Biochemist: The target is a DUF4232 domain-containing protein from Streptomycetaceae. Its sequence is: MALDATNAAPDQSSGRINITMVNKGSATCSATGFAGVDIKDADHTSNPVERGQAQPRVTTLKPGDAAVFDLAYTIDGSGKSLAHPTDILVTPPNETHTVSLKWPAGAGGIKGAYTDVQVYPTHTTN

The starting design is an 86-residue minibinder: HMQMMMVMMQMMQVRQPYRRMHRMFMRMIEAVRDLRKNLQRRGGSPRIVRMLLRLEEMLIDMGQEAEEEHERRMRPLRRRLRRLAQ

This is the structural model for those sequences.
Amino acid sequence: MALDATNAAPDQSSGRINITMVNKGSATCSATGFAGVDIKDADHTSNPVERGQAQPRVTTLKPGDAAVFDLAYTIDGSGKSLAHPTDILVTPPNETHTVSLKWPAGAGGIKGAYTDVQVYPTHTTN
Amino acid sequence: HMQMMMVMMQMMQVRQPYRRMHRMFMRMIEAVRDLRKNLQRRGGSPRIVRMLLRLEEMLIDMGQEAEEEHERRMRPLRRRLRRLAQ
């Protein structure tokens, strides 16, 4: 799997990061469900991001296909947040290895101490 | 160059203890949050859930004060380093 994280915030207070997963292998794979997500600071890794209230859909990727999921959070408006994200640790659904992605430029900070952060189920890009 | 190295060492001396303290605050906040959410999920006492929420908020406030103090100590060092680099 090749992964990429893109800032997709809809406004100045609502954070959203699209995480795209591309099947670079030669076999069809499953991306059904929730990815495991942790958010990394300079010297701290958060507890796993909790799952949002959404129903997973069957998501199957042929070679070259892509799936995406959202990381949703409240953007820090105060400048006082203890959350200073640098990386996003992603374990794709039904996989055991973890990939580190850089926190996207322009995504801002996360309120509090990662106080309001959720991960949502994968879906196809079509 | 030698003066720049001294300032960098001073910055490290200020930063290292703060990094340990920040990590400690974050772990304590996460532990209290997990305990509160687990108790709430199990239908536990609303009074205890509220106490844990207040504790979480107090730990966040204490962490923010520590970070502000760290910034106050770092700011003049950053200014001096910039001047030496010119």

Where on the target does it sit?

Structural biologist: On a patch of loops, made up of target residues D41 to H44, S46 to P48, E50, K80 to L82, H84 and G112 to T115. The binder meets them with two helices. Every structure and binding change discussed here is a computational prediction, not an experimental observation.

Biochemist: The first round is E56Q, in the binder's second helix. What happens?

Structural biologist: The modelled interface improves greatly, and this variant becomes the current lead. The glutamate has no lasting partner, whereas glutamine rests against target T115. Binder K37 and I60 gain contacts with target E50 and G112, while binder I29 and R33 lose theirs with target A113. This spot may prefer a neutral amide to a negative charge.

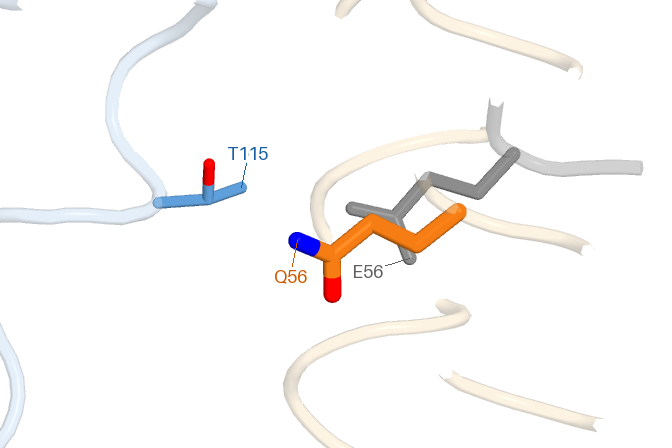
E56Q beside target T115, with the old side chain gray, the new one orange and target residues blue. Only one of the repeated predictions is pictured each time, with dashes for its possible hydrogen bonds; the description keeps to bonds found in a majority of the models.

Biochemist: What about D34P, in the first helix?

Structural biologist: It is computed to be highly unfavorable. The aspartate hydrogen-bonds to target N47, and with proline the binder cannot be placed reliably. Proline offers no such bond and probably distorts the helix too.

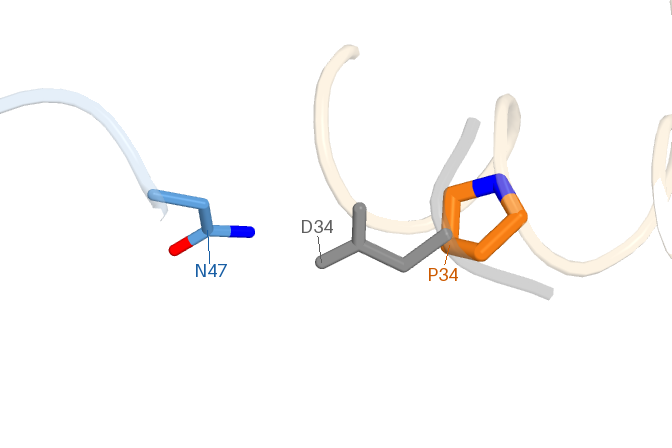
D34P with target N47.

Biochemist: How does I29Y, also in the first helix, compare with the current lead?

Structural biologist: It is expected to be a much weaker binder. Isoleucine only grazes target L82, A113 and T115, and the tyrosine variant has no dependable docked arrangement. There may be too little room for an aromatic ring.

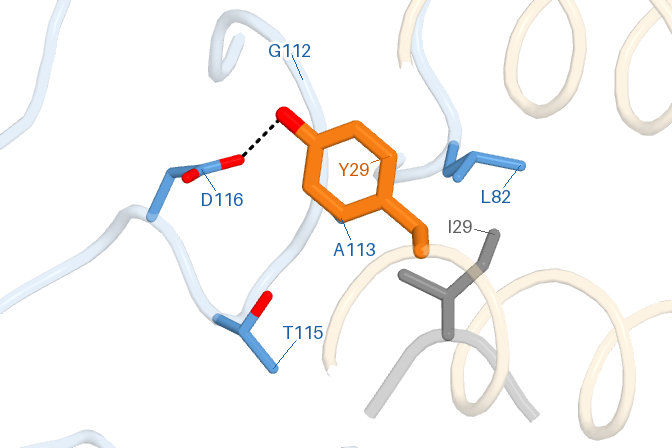
I29Y among target L82, G112, A113, T115 and D116.

Biochemist: And M26V, one turn away?

Structural biologist: The modelled interface deteriorates sharply. Methionine lies against target H44, L82, A113 and Y114, bridging separate loops, while valine keeps only H44 and Y114. Binder I29 regains target A113, but binder Q56 and I60 lose contact with target T115 and A113. Valine is probably too short to span the site.

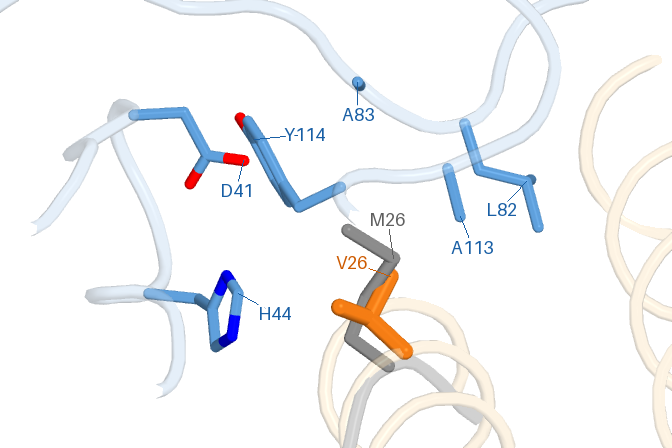
M26V with target residues including H44, L82, A113 and Y114.

Biochemist: What does D34Q do?

Structural biologist: This mutation is computed to be very unfavorable. The hydrogen bond to target N47 disappears, and glutamine finds no stable substitute. Binder R33 trades its bond to the target Y114 backbone for a salt bridge with target E50, which binder K37 stops touching. Glutamine suits helices, so aspartate's shorter reach or its charge seems to matter here.

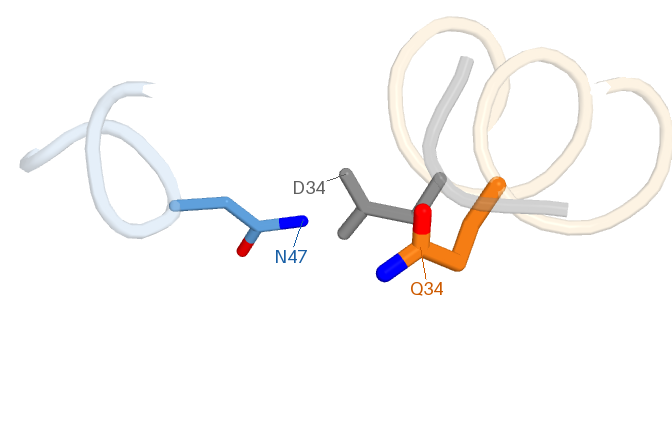
D34Q alongside target N47.

Biochemist: In the second helix, how does Q64E fare?

Structural biologist: A much weaker binder is expected. Glutamine hydrogen-bonds to the backbone of target K80 and leans on target K80 and L82. Glutamate merely lies against K80, without a salt bridge, and binder M26 and R33 lose contacts with target A113 and Y114. A likely reason is that an amide can donate a hydrogen bond to a backbone carbonyl, which a carboxylate cannot.

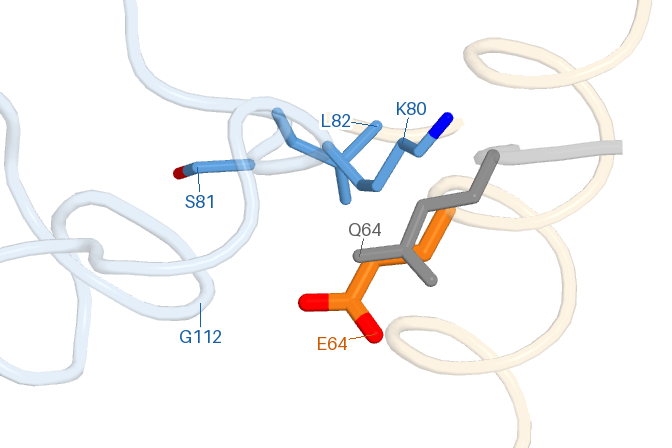
Q64E near target K80, S81, L82 and G112.

Biochemist: What comes of Q56Y?

Structural biologist: The modelled interface deteriorates markedly. Tyrosine keeps the contact with target T115 and even adds a hydrogen bond, so its own contacts do not explain the result. Elsewhere, binder R33 loses its bond to the target Y114 backbone, and binder I60 leaves target A113. The ring may shift how the helices sit. Q56 stays.

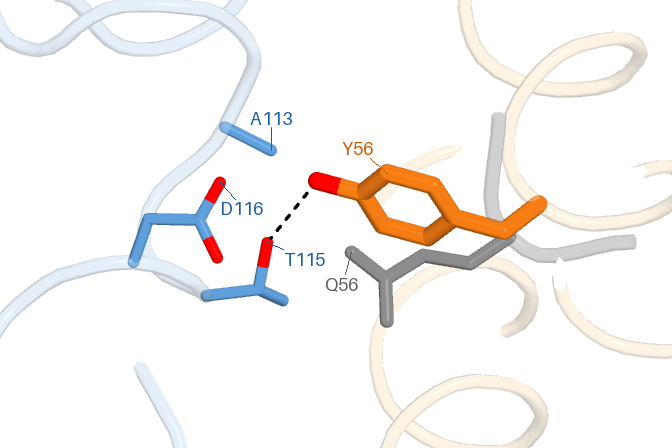
Q56Y with target A113, T115 and D116.

Biochemist: And R27N, in the first helix?

Structural biologist: It is computed to be about neutral, so the current lead stands. Arginine and asparagine both just brush target H44, which suggests that this position contributes little.

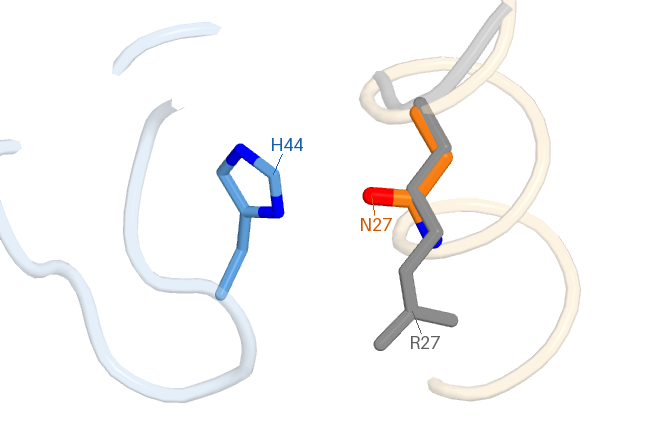
R27N next to target H44.

Biochemist: What is the result for E30P, on the same helix?

Structural biologist: It is expected to be a far weaker binder. Glutamate hydrogen-bonds to target H44 and the N47 backbone, nestling against both residues and target S46. The proline variant yields no trustworthy complex, plausibly because it removes that polar network and strains the helix.

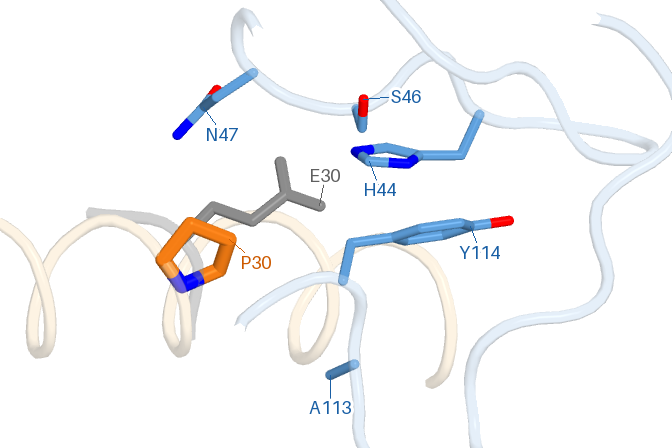
E30P with target H44, S46, N47, A113 and Y114.

Biochemist: How about H22F, earlier in that helix?

Structural biologist: That is computed to be strongly unfavorable. Histidine hydrogen-bonds to the backbone of target L82, and with phenylalanine the binder's placement becomes uncertain. A ring alone appears insufficient without histidine's hydrogen-bonding nitrogens.

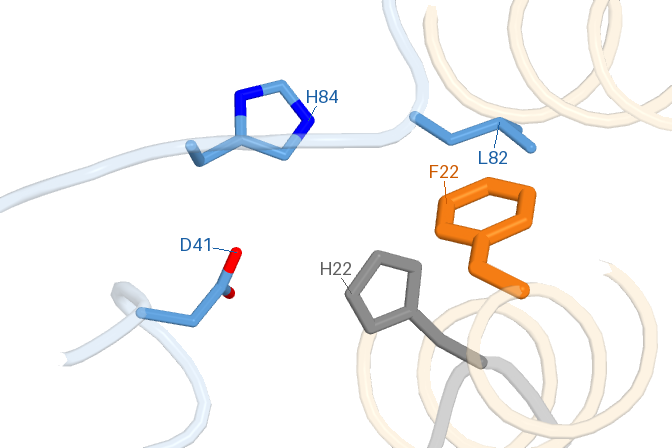
H22F beside target D41, L82 and H84.

Biochemist: What happens in the round with M26L?

Structural biologist: The modelled interface improves, making E56Q+M26L the current lead. Leucine retains target H44, L82 and Y114. It gives up target A113, which binder I29 picks up, and binder R33 loses its bond to the target Y114 backbone. Valine also gives up A113, so leucine's advantage over it may lie in reaching target L82 and fitting a helix better. The contacts do not clearly explain its edge over methionine.

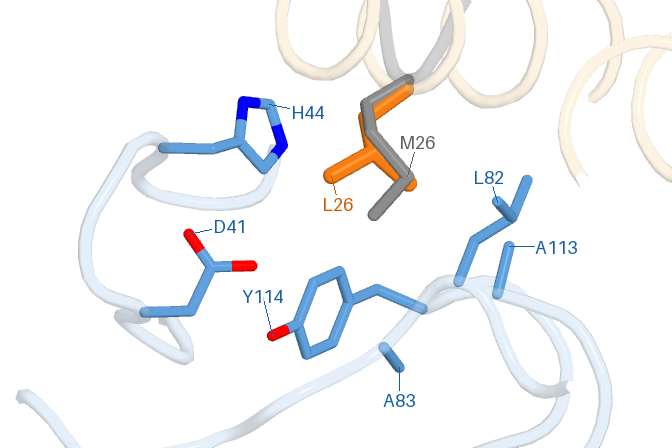
M26L amid target residues including H44, L82, A113 and Y114.

Biochemist: And I60L, in the second helix?

Structural biologist: The modelled interface is essentially unchanged, and I60 stays. Isoleucine touches target G112 and A113, whereas leucine touches target G112 and L82. One nonpolar contact seems to stand in for another.

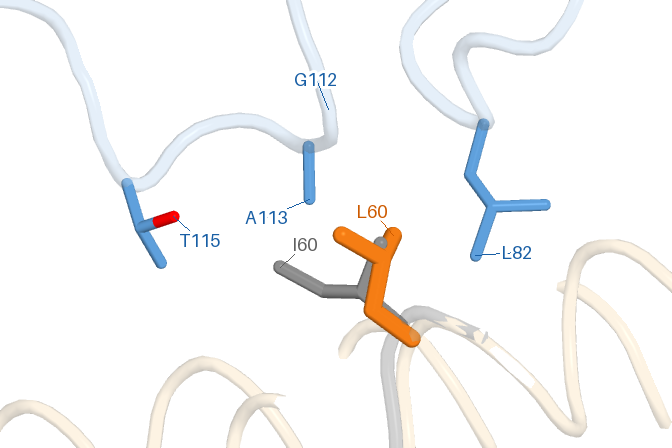
I60L with target L82, G112, A113 and T115.

Biochemist: Further along that helix, what does E67Q do?

Structural biologist: It is computed to be favorable and joins the current lead. Like glutamate, glutamine rests on target L82 and hydrogen-bonds to target H84, but it adds hydrogen bonds to the backbone of target K80 and S81. As at binder position 64, the amide's ability to donate probably suits this loop.

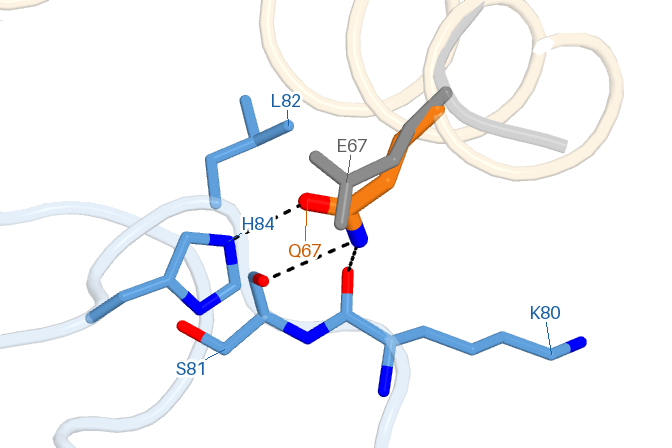
E67Q facing target K80, S81, L82 and H84.

Biochemist: How does K37N, in the first helix, turn out?

Structural biologist: It is expected to bind about equally well and is not carried forward. Lysine lies against target E50, while asparagine hydrogen-bonds to it, and binder R33 gains bonds to the backbone of target P48 and Y114. These extra bonds may do little more than replace bonds to water.

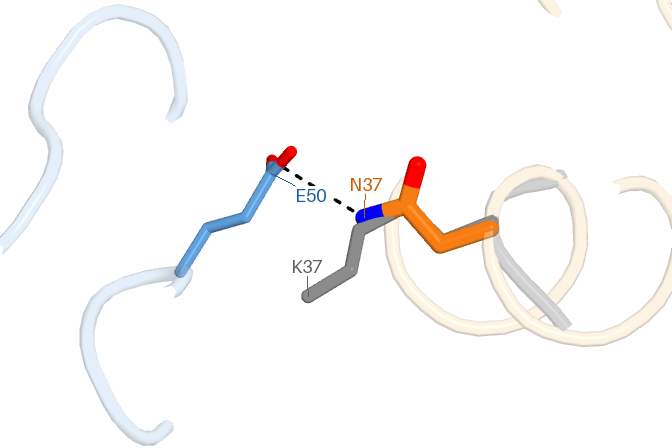
K37N beside target E50.

Biochemist: What about E68L, in the second helix?

Structural biologist: The computed effect is roughly neutral, so E68 remains. Glutamate forms a salt bridge with target K80, and leucine has no persistent target contact. That bridge apparently adds little, as is common for exposed charge pairs.

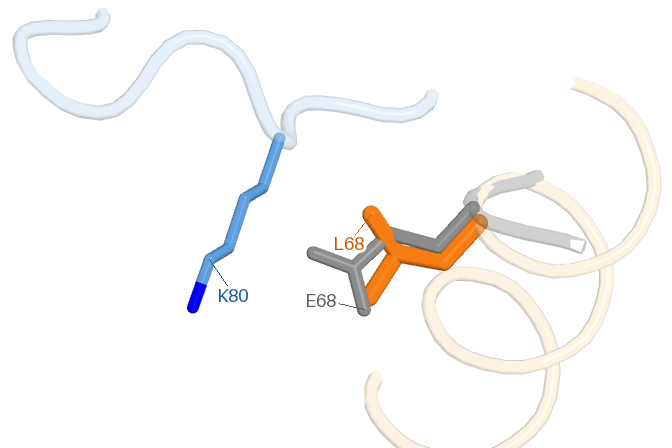
E68L near target K80.

Biochemist: And A31G, in the first helix?

Structural biologist: The modelled interface holds steady, and the current lead is kept. Both residues only skim target N47, so the methyl group seems dispensable.

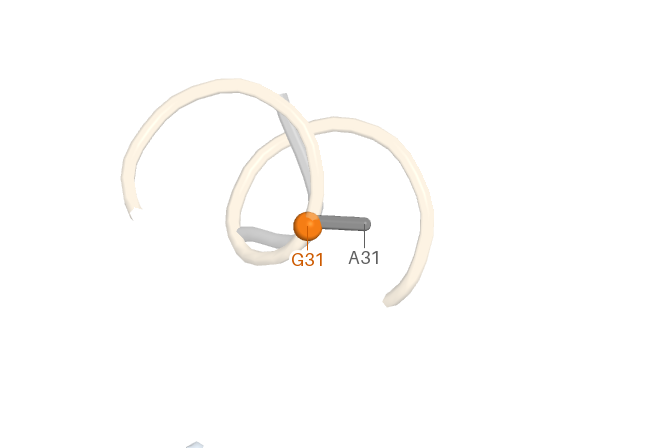
A31G, with no target residue close enough to be drawn.

Biochemist: What does H22A give?

Structural biologist: It is expected to be a much weaker binder. In the current lead, histidine hydrogen-bonds to target D43 and the target L82 backbone. Alanine's side chain can do neither, and the variant has no reliable position on the target. Since both a small and a large nonpolar replacement fare poorly, the polar bonds probably matter more than size.

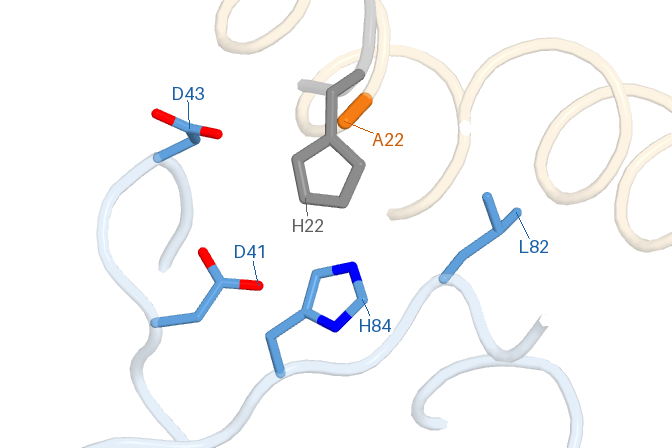
H22A laid onto the earlier design's pose, with target D41, D43, L82 and H84.

Biochemist: Which design comes out best overall?

Structural biologist: E56Q+M26L+E67Q, which has a confidently predicted interface and is expected to be a much stronger binder than the start. Its sequence is: HMQMMMVMMQMMQVRQPYRRMHRMFLRMIEAVRDLRKNLQRRGGSPRIVRMLLRLQEMLIDMGQEAQEEHERRMRPLRRRLRRLAQ

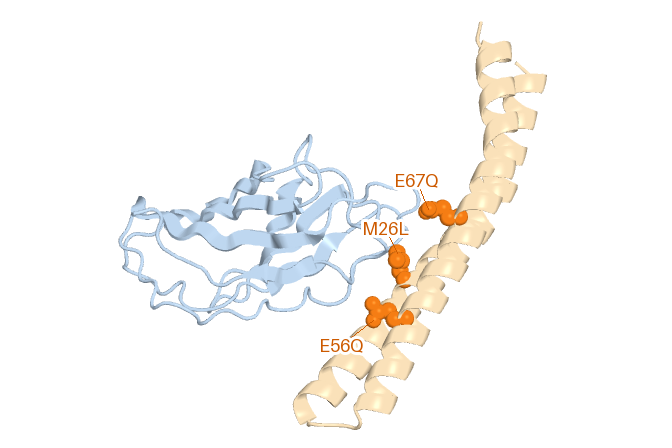
The whole final complex, with the target pale blue, the binder pale orange and the side chains changed by E56Q+M26L+E67Q as orange spheres.

Biochemist: So what does this target want from a binder?

Structural biologist: The predictions favor a compact nonpolar center surrounded by hydrogen bonds to the loops. At the center, binder L26 reaches target H44, L82 and Y114, with binder I29 and I60 covering target A113. On the first helix, they favor keeping H22 for target D43 and the L82 backbone, E30 for target H44 and N47, and the short acid D34 for target N47. On the second, they favor glutamine over glutamate at positions 56, 64 and 67, with Q56 meeting target T115 and the other two bonding to the backbone around target K80.

Binder positions 27, 31, 37, 60 and 68 tolerate the replacements tried, without clear gain. The predictions argue against proline at 30 or 34, glutamine at 34, tyrosine at 29 or 56, valine at 26 and nonpolar side chains at 22.